# Mutating an antibody against a bacterial lipoyl-binding domain

The target is a bacterial lipoyl-binding domain-containing protein: MIELVISQEEWPAEQQVDGMVAEWKAAVGDTVKLGETILEIVVVKTNMEVPAPVSGILQEICVAKGELFKPETVLARIG

The starting binder is an antibody Fv: VH: EVQLQESGAELMKPGASVKISCKATGYDINSGAMEWIKQRPGHSLEWIGEIIPLIGSTYYNEKVKGKVTFTADASSNTAYMQLSSLTSEDSAVYYCARTGTYDNYWGQGTTLTVSS VL: DIELTQSPATLSVTPGDSVSLSCRASQSVSLALHWYQQKSHESPRLLIKYATTLFSGIPSRFSGSGSGTDFTLSINSVETEDFGVYFCQQVYSKLKTFGGGTKLDIK

In silico complex, binder last:
Amino acid sequence: MIELVISQEEWPAEQQVDGMVAEWKAAVGDTVKLGETILEIVVVKTNMEVPAPVSGILQEICVAKGELFKPETVLARIG
Amino acid sequence: EVQLQESGAELMKPGASVKISCKATGYDINSGAMEWIKQRPGHSLEWIGEIIPLIGSTYYNEKVKGKVTFTADASSNTAYMQLSSLTSEDSAVYYCARTGTYDNYWGQGTTLTVSS
Amino acid sequence: DIELTQSPATLSVTPGDSVSLSCRASQSVSLALHWYQQKSHESPRLLIKYATTLFSGIPSRFSGSGSGTDFTLSINSVETEDFGVYFCQQVYSKLKTFGGGTKLDIK
């Protein structure tokens, strides 16, 4: 089971601001491929596409569309 | 304690407009999406759409295109749904809902009656 | 639009019976299906999220199974408080849709 996170190092310019999930591009139960965009987030008015870190099944969405999250927060589980 | 308090029942004439409010307490509406659901008497639930208040993003069911507008006011922690050009088909109970990762909160419903 | 067909439309049972409610989707929704309960004059109450996950505070007599197009909500030993209408909802597409409901009545 692989946890999808965005590390502090990957965080764009403002490390003190929360990110927000703008949209999930895959649903729980879907098969995703390594590198496939599965999530779009917003950080300080900047949209970022987040790729799947592995191929597998999207097992859990831990942060829903529209919710705020901090760096290192588990966003999803893939396995 | 999280609560979504909707505005009271509305009796309206065809052709009018109405604005239903959904006041959140116990959380900040900017922390997630707010959804709106319609239920006509004796019918199933119909998802109308959602707003993400923090960024003002909206998504509408095509069946309500041009009929419904979502807005939100962070200072009053309140979401709004405006329905325009009312017809008898708009008579229903309208719910607002917060459905997050661990959250599932619904307003008590607003009954809208459109009659001549 | 993804259509959800629930069956039966009405199910009459005696408290203590075990029941299964069906939800069938017009196309695959993977595991992106929720189950709600609605009692008369009340807002819907989430029971099961993502086909199988019991929501917090929901009694363990409720369970969900299935994936893709066929889903089942099971109630082991129905209690009097369980009577009401049960809806499935798909959250696979941007446009979320609900099934027509199954009414669970006392026999």
């Amino acid at each position: 089971m692989i946890e999808l996170v965005i590390s502090q190092e990957e965080w764009p310019a403002e490390q003190q601001v929360d990110g927000m999930v703008a949209e999930w591009k895959a649903a729980v139960g879907d098969t995703v491929k390594l590198g496939e965009t599965i999530l779009e987030i917003v950080v300080v008015k900047t949209n970022m596409e987040v790729p799947a870190p592995v191929s597998g099944i999207l097992q859990e969405i831990c942060v829903a569309k529209g919710e705020l999250f901090k760096p290192e927060t588990v966003l999803a589980r893939i396995g | 304690e999280v609560q979504l308090q909707e505005s009271g029942a509305e009796l309206m004439k065809p052709g009018a407009s109405v604005k239903i409010s959904c006041k959140a307490t116990g959380y900040d509406i900017n922390s997630g999406a707010m959804e709106w659901i319609k239920q006509r008497p004796g019918h199933s639930l119909e998802w109308i759409g959602e707003i993400i208040p923090l960024i003002g993003s909206t998504y509408y069911n095509e069946k309500v295109k041009g009929k419904v507008t979502f807005t939100a006011d962070a200072s009053s922690n309140t979401a709004y749904m405006q329905l325009s050009s009312l017809t008898s088909e708009d008579s229903a109970v309208y719910y607002c809902a917060r459905t997050g990762t661990y959250d599932n909160y619904w307003g008590q419903g607003t009954t809208l009656t459109v009659s001549s | 639009d993804i259509e959800l067909t629930q069956s039966p439309a009405t199910l009459s049972v005696t408290p203590g019976d075990s029941v299964s409610l069906s939800c069938r989707a017009s196309q695959s929704v993977s595991l992106a299906l929720h189950w709600y309960q609605q009692k008369s004059h009340e807002s819907p109450r989430l029971l099961i999220k993502y086909a199988t996950t019991l929501f917090s505070g929901i009694p363990s007599r409720f369970s969900g199974s299935g994936s893709g197009t066929d889903f089942t909500l099971s109630i082991n030993s129905v209690e009097t408080e369980d009577f009401g209408v049960y809806f499935c909802q798909q959250v696979y597409s941007k446009l979320k849709t609900f099934g027509g409901g199954t009414k669970l009545d006392i026999k």

Residues are numbered sequentially along each chain, rather than by an antibody convention. The heavy chain faces target Met20 and the stretch from Cys62 to Leu68, while the light chain faces target Glu23 and Ala27 through Asp30. All structures and binding effects here are computed, not measured.

## Heavy glycine 32 to phenylalanine, heavy glutamate 50 to tyrosine, light lysine 94 to arginine

If these mutations are applied, binding is predicted to fall sharply. Originally, heavy Gly32 hydrogen-bonds backbone to backbone with target Gly66, while heavy Glu50 and light Lys94 form salt bridges with target Lys65 and Glu23, respectively. The candidate has no reliable docked structure. Crowding or lost charge pairing could be responsible.

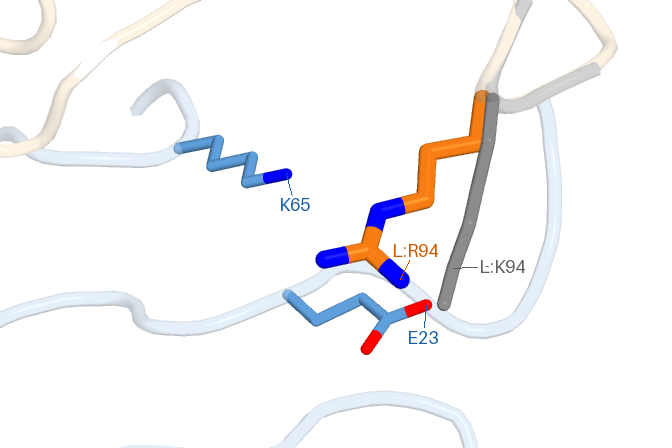
Light lysine 94 to arginine, overlaid on the earlier pose, with the old side chain gray, the new orange, and target Glu23 and Lys65 blue. Dashes in these pictures mark polar contacts in a single prediction; some don't hold up in repeat predictions, and the text doesn't count them.

## Heavy serine 57 to threonine, light lysine 94 to aspartate

Our model estimates that this pair greatly diminishes binding. Heavy Ser57 has no persistent target contact, whereas light Lys94 pairs with target Glu23. Aspartate might repel that glutamate, but the candidate's placement is uncertain and the effects cannot be separated.

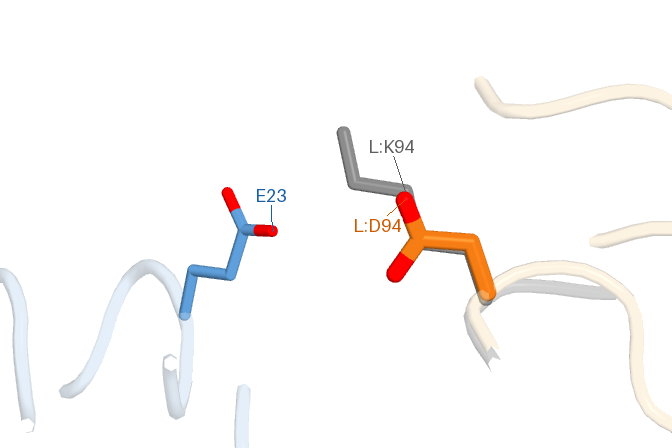
Light lysine 94 to aspartate, overlaid on the earlier pose, with target Glu23.

## Heavy alanine 33 to serine

This variant is predicted to engage the target about as strongly as the running best. Both small side chains only graze target Lys65 and Gly66, and the hydroxyl finds no partner there. Alanine stays.

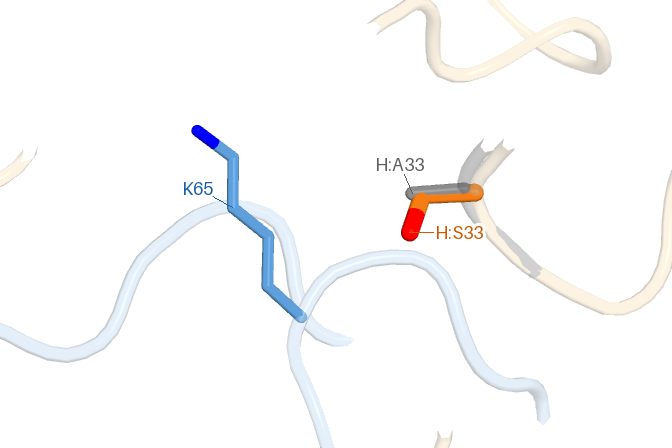
Heavy alanine 33 to serine, with target Lys65.

## Light serine 30 to asparagine

With asparagine here, predicted binding is enhanced. Like serine, it rests against target Gly29 and hydrogen-bonds to Asp30. Its longer side chain also bonds to the Gly29 backbone, which plausibly explains the gain. This candidate becomes the running best.

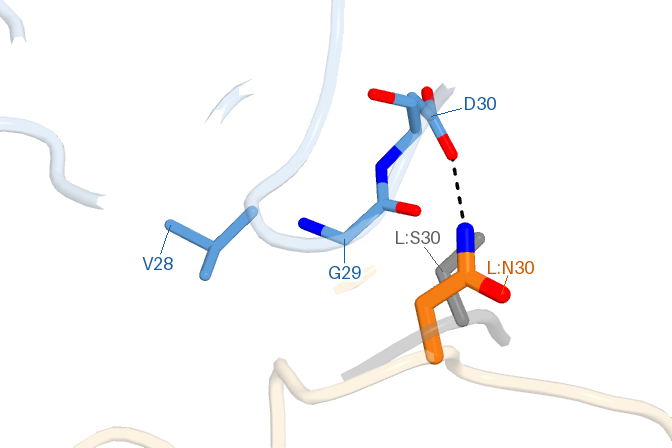
Light serine 30 to asparagine, with target Val28, Gly29 and Asp30.

## Heavy glycine 100 to glutamine

This variant looks, in the model, like a much worse binder than the running best. Glycine skims target Ala64 and Glu67. Glutamine presses against Glu67, but neighboring heavy Thr101 loses its backbone hydrogen bond to that residue. The added bulk may disturb the loop.

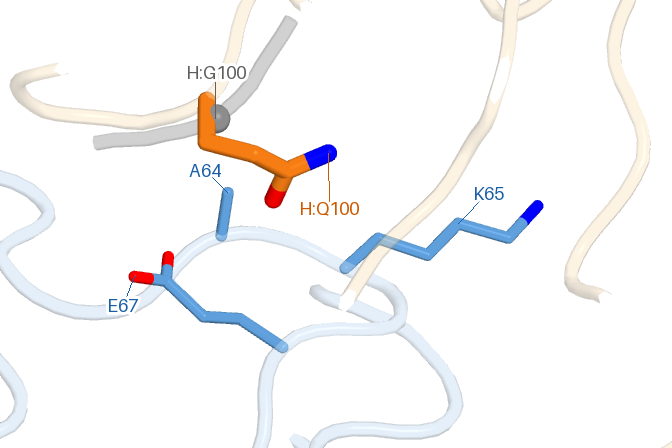
Heavy glycine 100 to glutamine, with target Ala64, Lys65 and Glu67.

## Heavy isoleucine 52 to valine, light tyrosine 50 to phenylalanine

This candidate shows far poorer predicted binding. Heavy Ile52 lies against target Met20, Lys65 and Gly66, and light Tyr50 against target Val28. The mutations remove only a methylene group and a hydroxyl, yet no dependable complex emerges. The contacts do not reveal which loss matters.

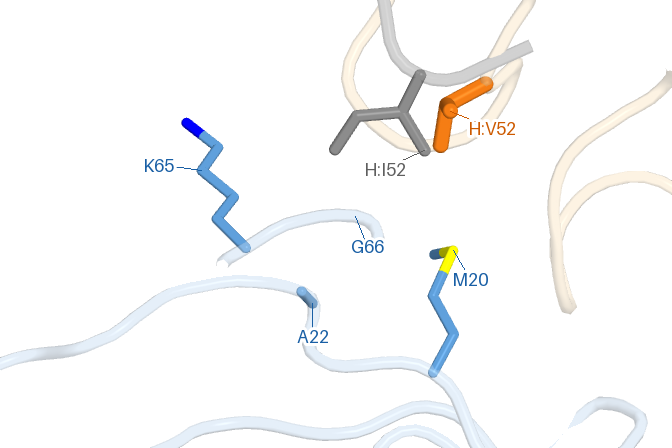
Heavy isoleucine 52 to valine, with target Met20, Ala22, Lys65 and Gly66.

## Light lysine 94 to aspartate

If this mutation is applied alone, binding is expected to go down. The salt bridge to target Glu23 disappears, and aspartate makes no lasting contact. Heavy Thr101 gains a hydrogen bond to the target Val63 backbone, apparently too little to replace the charge pair. Lysine stays.

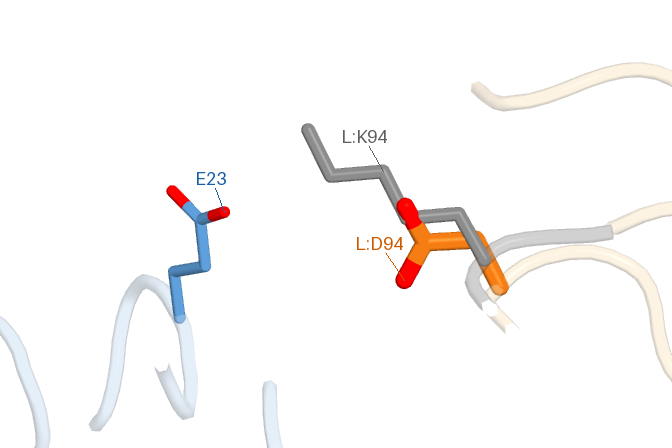
Light lysine 94 to aspartate, with target Glu23.

## Heavy serine 31 to phenylalanine, heavy isoleucine 55 to tryptophan

Our model estimates that these mutations severely weaken binding. Heavy Ser31 touches target Leu68 and shares a backbone hydrogen bond with it, while heavy Ile55 meets target Met20. The candidate cannot be placed reliably, perhaps because one or both rings are too large.

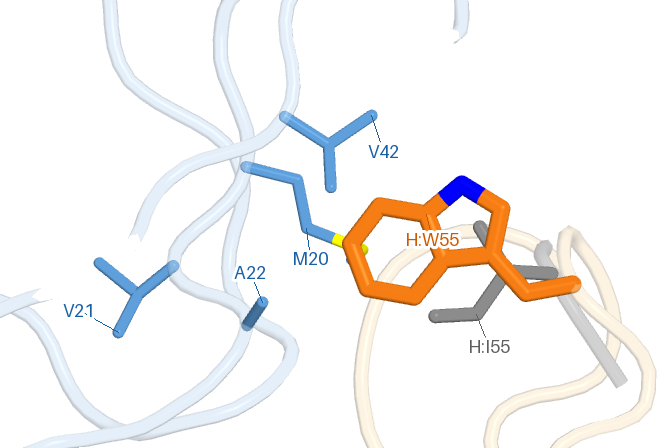
Heavy isoleucine 55 to tryptophan, overlaid on the earlier pose, with target Met20, Val21, Ala22 and Val42.

## Heavy aspartate 28 to serine, heavy asparagine 104 to aspartate, light asparagine 30 to glycine

This variant is predicted to engage the target much less strongly than the running best, and its docking is unresolved. Neither original heavy residue holds a steady target contact. Glycine removes the light Asn30 side chain that bonds to target Gly29 and Asp30, although the heavy mutations could also act indirectly.

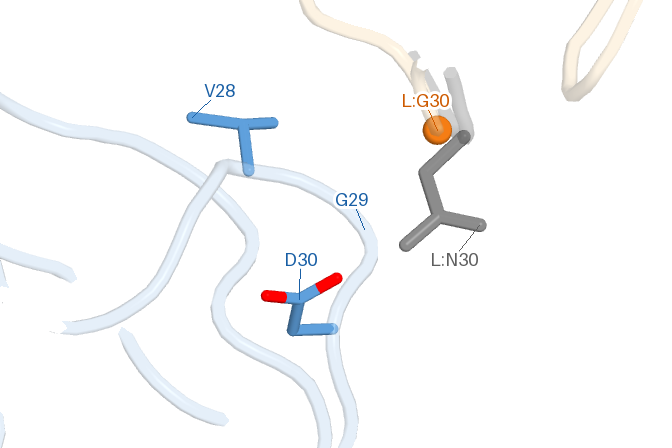
Light asparagine 30 to glycine, with target Val28, Gly29 and Asp30.

## Heavy leucine 54 to arginine, light leucine 31 to threonine

With both applied, modelled binding is enhanced. Heavy Arg54 keeps leucine's contact with target Met20 and extends to Leu68, a reminder that arginine's long stem can pack against nonpolar groups. Light Thr31 only brushes target Val28, where leucine sat snugly, but light Asn30 gains a hydrogen bond to the Val28 backbone. Either mutation may help, and both enter the running best.

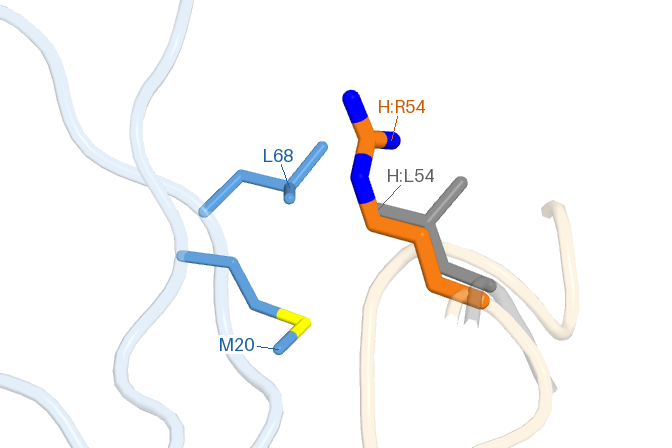
Heavy leucine 54 to arginine, with target Met20 and Leu68.

## Heavy alanine 33 to leucine

This variant looks like a better binder than the running best in the prediction. Leucine packs against target Lys65, which alanine and serine scarcely reach, so extra nonpolar length probably helps. The gain comes despite heavy Arg98 losing its salt bridge to target Glu67. Leucine is carried forward.

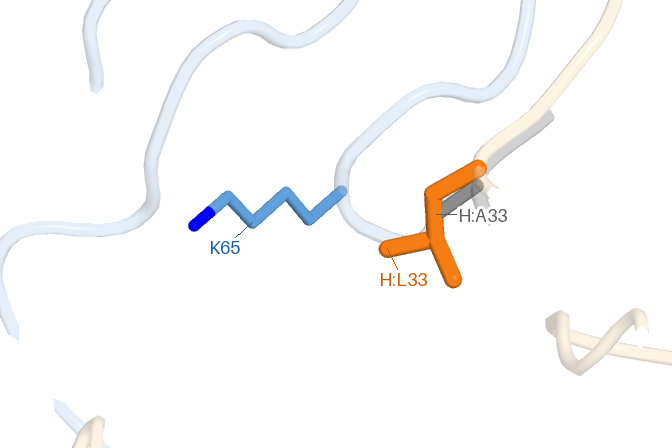
Heavy alanine 33 to leucine, with target Lys65.

## Heavy glutamate 50 to aspartate, light tyrosine 92 to glycine

This candidate shows poorer computed binding. Heavy Asp50 preserves the salt bridge to target Lys65, and heavy Ile52 gains contact with target Ala22. Light Gly92, however, gives up tyrosine's hydrogen bond to target Asp30 and most of its contact with Ala27. The missing tyrosine is the likelier cause, though it is not tested alone.

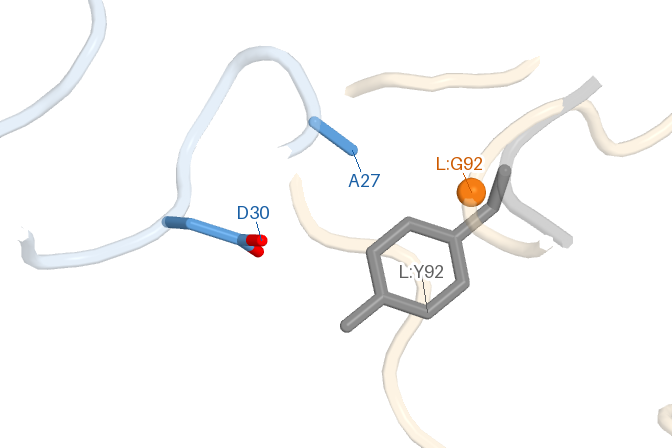
Light tyrosine 92 to glycine, with target Ala27 and Asp30.

## Heavy threonine 101 to isoleucine

If isoleucine is introduced, predicted binding drops steeply. Threonine hydrogen-bonds to target Glu67 and the backbone of Cys62 and Ala64. Isoleucine keeps only its own backbone's bond to Glu67, lies along target Ile61 through Ala64, and the binder shifts. Nonpolar contact seems a poor substitute for the hydroxyl.

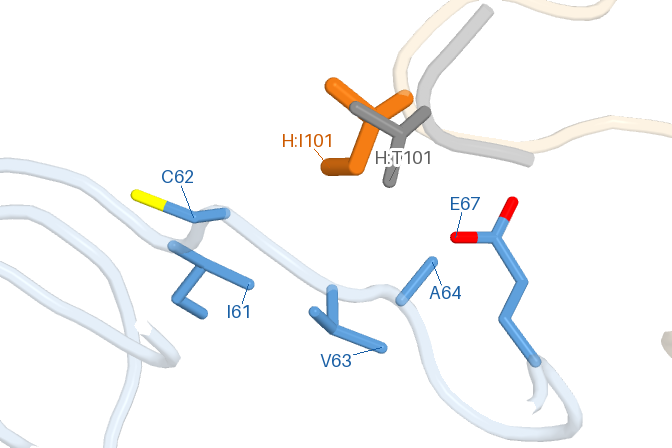
Heavy threonine 101 to isoleucine, with target Ile61, Cys62, Val63, Ala64 and Glu67.

## Heavy glutamate 50 to asparagine, arginine 54 to tyrosine, isoleucine 55 to phenylalanine

Our model estimates that these heavy-chain mutations greatly diminish binding, leaving no trustworthy pose. Asn50 lacks the charge that pairs with target Lys65, and rings replace two side chains resting on target Met20. Either kind of change could be responsible.

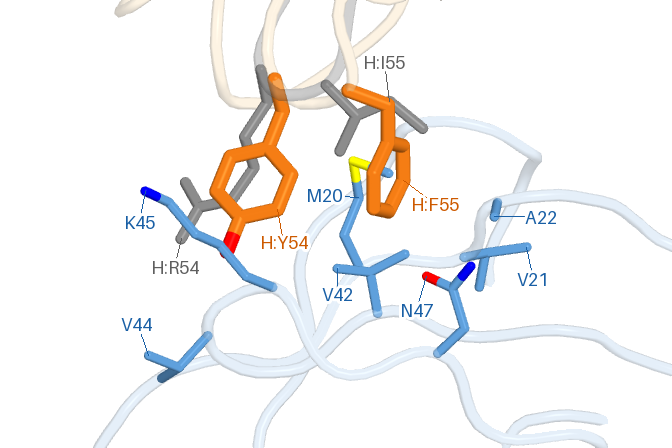
Heavy arginine 54 to tyrosine and isoleucine 55 to phenylalanine, overlaid on the earlier pose, with target Met20, Val42 and nearby residues.

## Heavy isoleucine 55 to leucine, light asparagine 30 to serine, light threonine 31 to leucine

This variant is predicted to engage the target more strongly than the running best. Heavy Leu55, branching farther from the backbone than isoleucine, reaches target Ala22 and Val42 as well as Met20.

The light mutations restore the starting residues. Light Leu31 again packs against target Val28 and Gly29 and shares a backbone hydrogen bond with Val28. Light Ser30 keeps the bond to target Asp30 but loses asparagine's bond to Val28, and light Tyr92 stops hydrogen-bonding to Asp30. Broader packing may outweigh these losses. All three mutations are kept, with none credited alone.

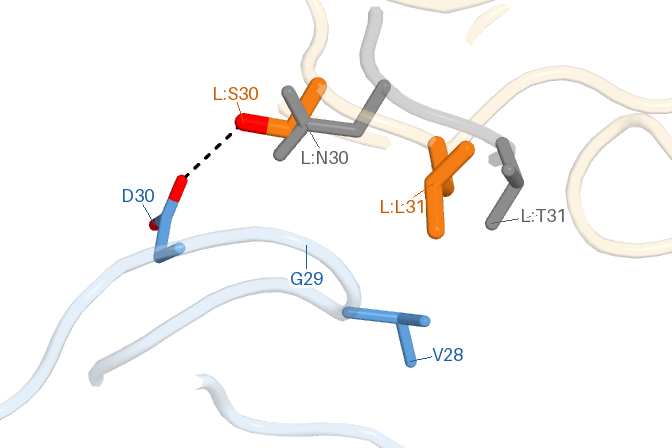
Light asparagine 30 to serine and threonine 31 to leucine, with target Val28, Gly29 and Asp30.

## The resulting design

That last candidate is the overall best: VH: EVQLQESGAELMKPGASVKISCKATGYDINSGLMEWIKQRPGHSLEWIGEIIPRLGSTYYNEKVKGKVTFTADASSNTAYMQLSSLTSEDSAVYYCARTGTYDNYWGQGTTLTVSS VL: DIELTQSPATLSVTPGDSVSLSCRASQSVSLALHWYQQKSHESPRLLIKYATTLFSGIPSRFSGSGSGTDFTLSINSVETEDFGVYFCQQVYSKLKTFGGGTKLDIK

It differs from the start only at heavy Leu33, Arg54 and Leu55. Its predicted binding is far better, and its interface is modelled with confidence.

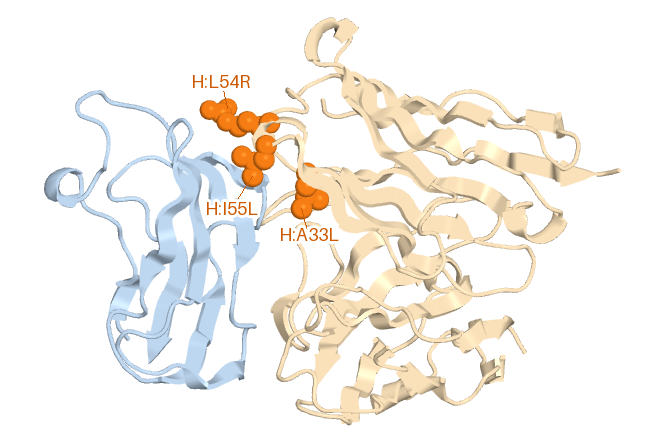
The final complex, with the target pale blue, the binder pale orange, and side chains that differ from the start as orange spheres.

## What this target wants

The predictions favor polar anchors surrounded by aliphatic packing. The best-supported anchors are the heavy Thr101 hydroxyl, facing target Cys62, Ala64 and Glu67, and the positive charge of light Lys94 opposite target Glu23. Heavy Leu33 suits the stem of target Lys65, and every improved design keeps heavy Glu50 opposite its charge.

Less directly, the predictions favor heavy Ile52, Arg54 and Leu55 around target Met20. Along target Ala27 through Asp30, they support serine or asparagine at light 30, leucine at light 31, and tyrosines at light 50 and 92.

They argue against glutamine in place of heavy Gly100, a nonpolar residue at heavy 101, and an acid at light 94. New aromatic rings in the heavy chain's contact loops also warrant caution, although they are tested only alongside other mutations.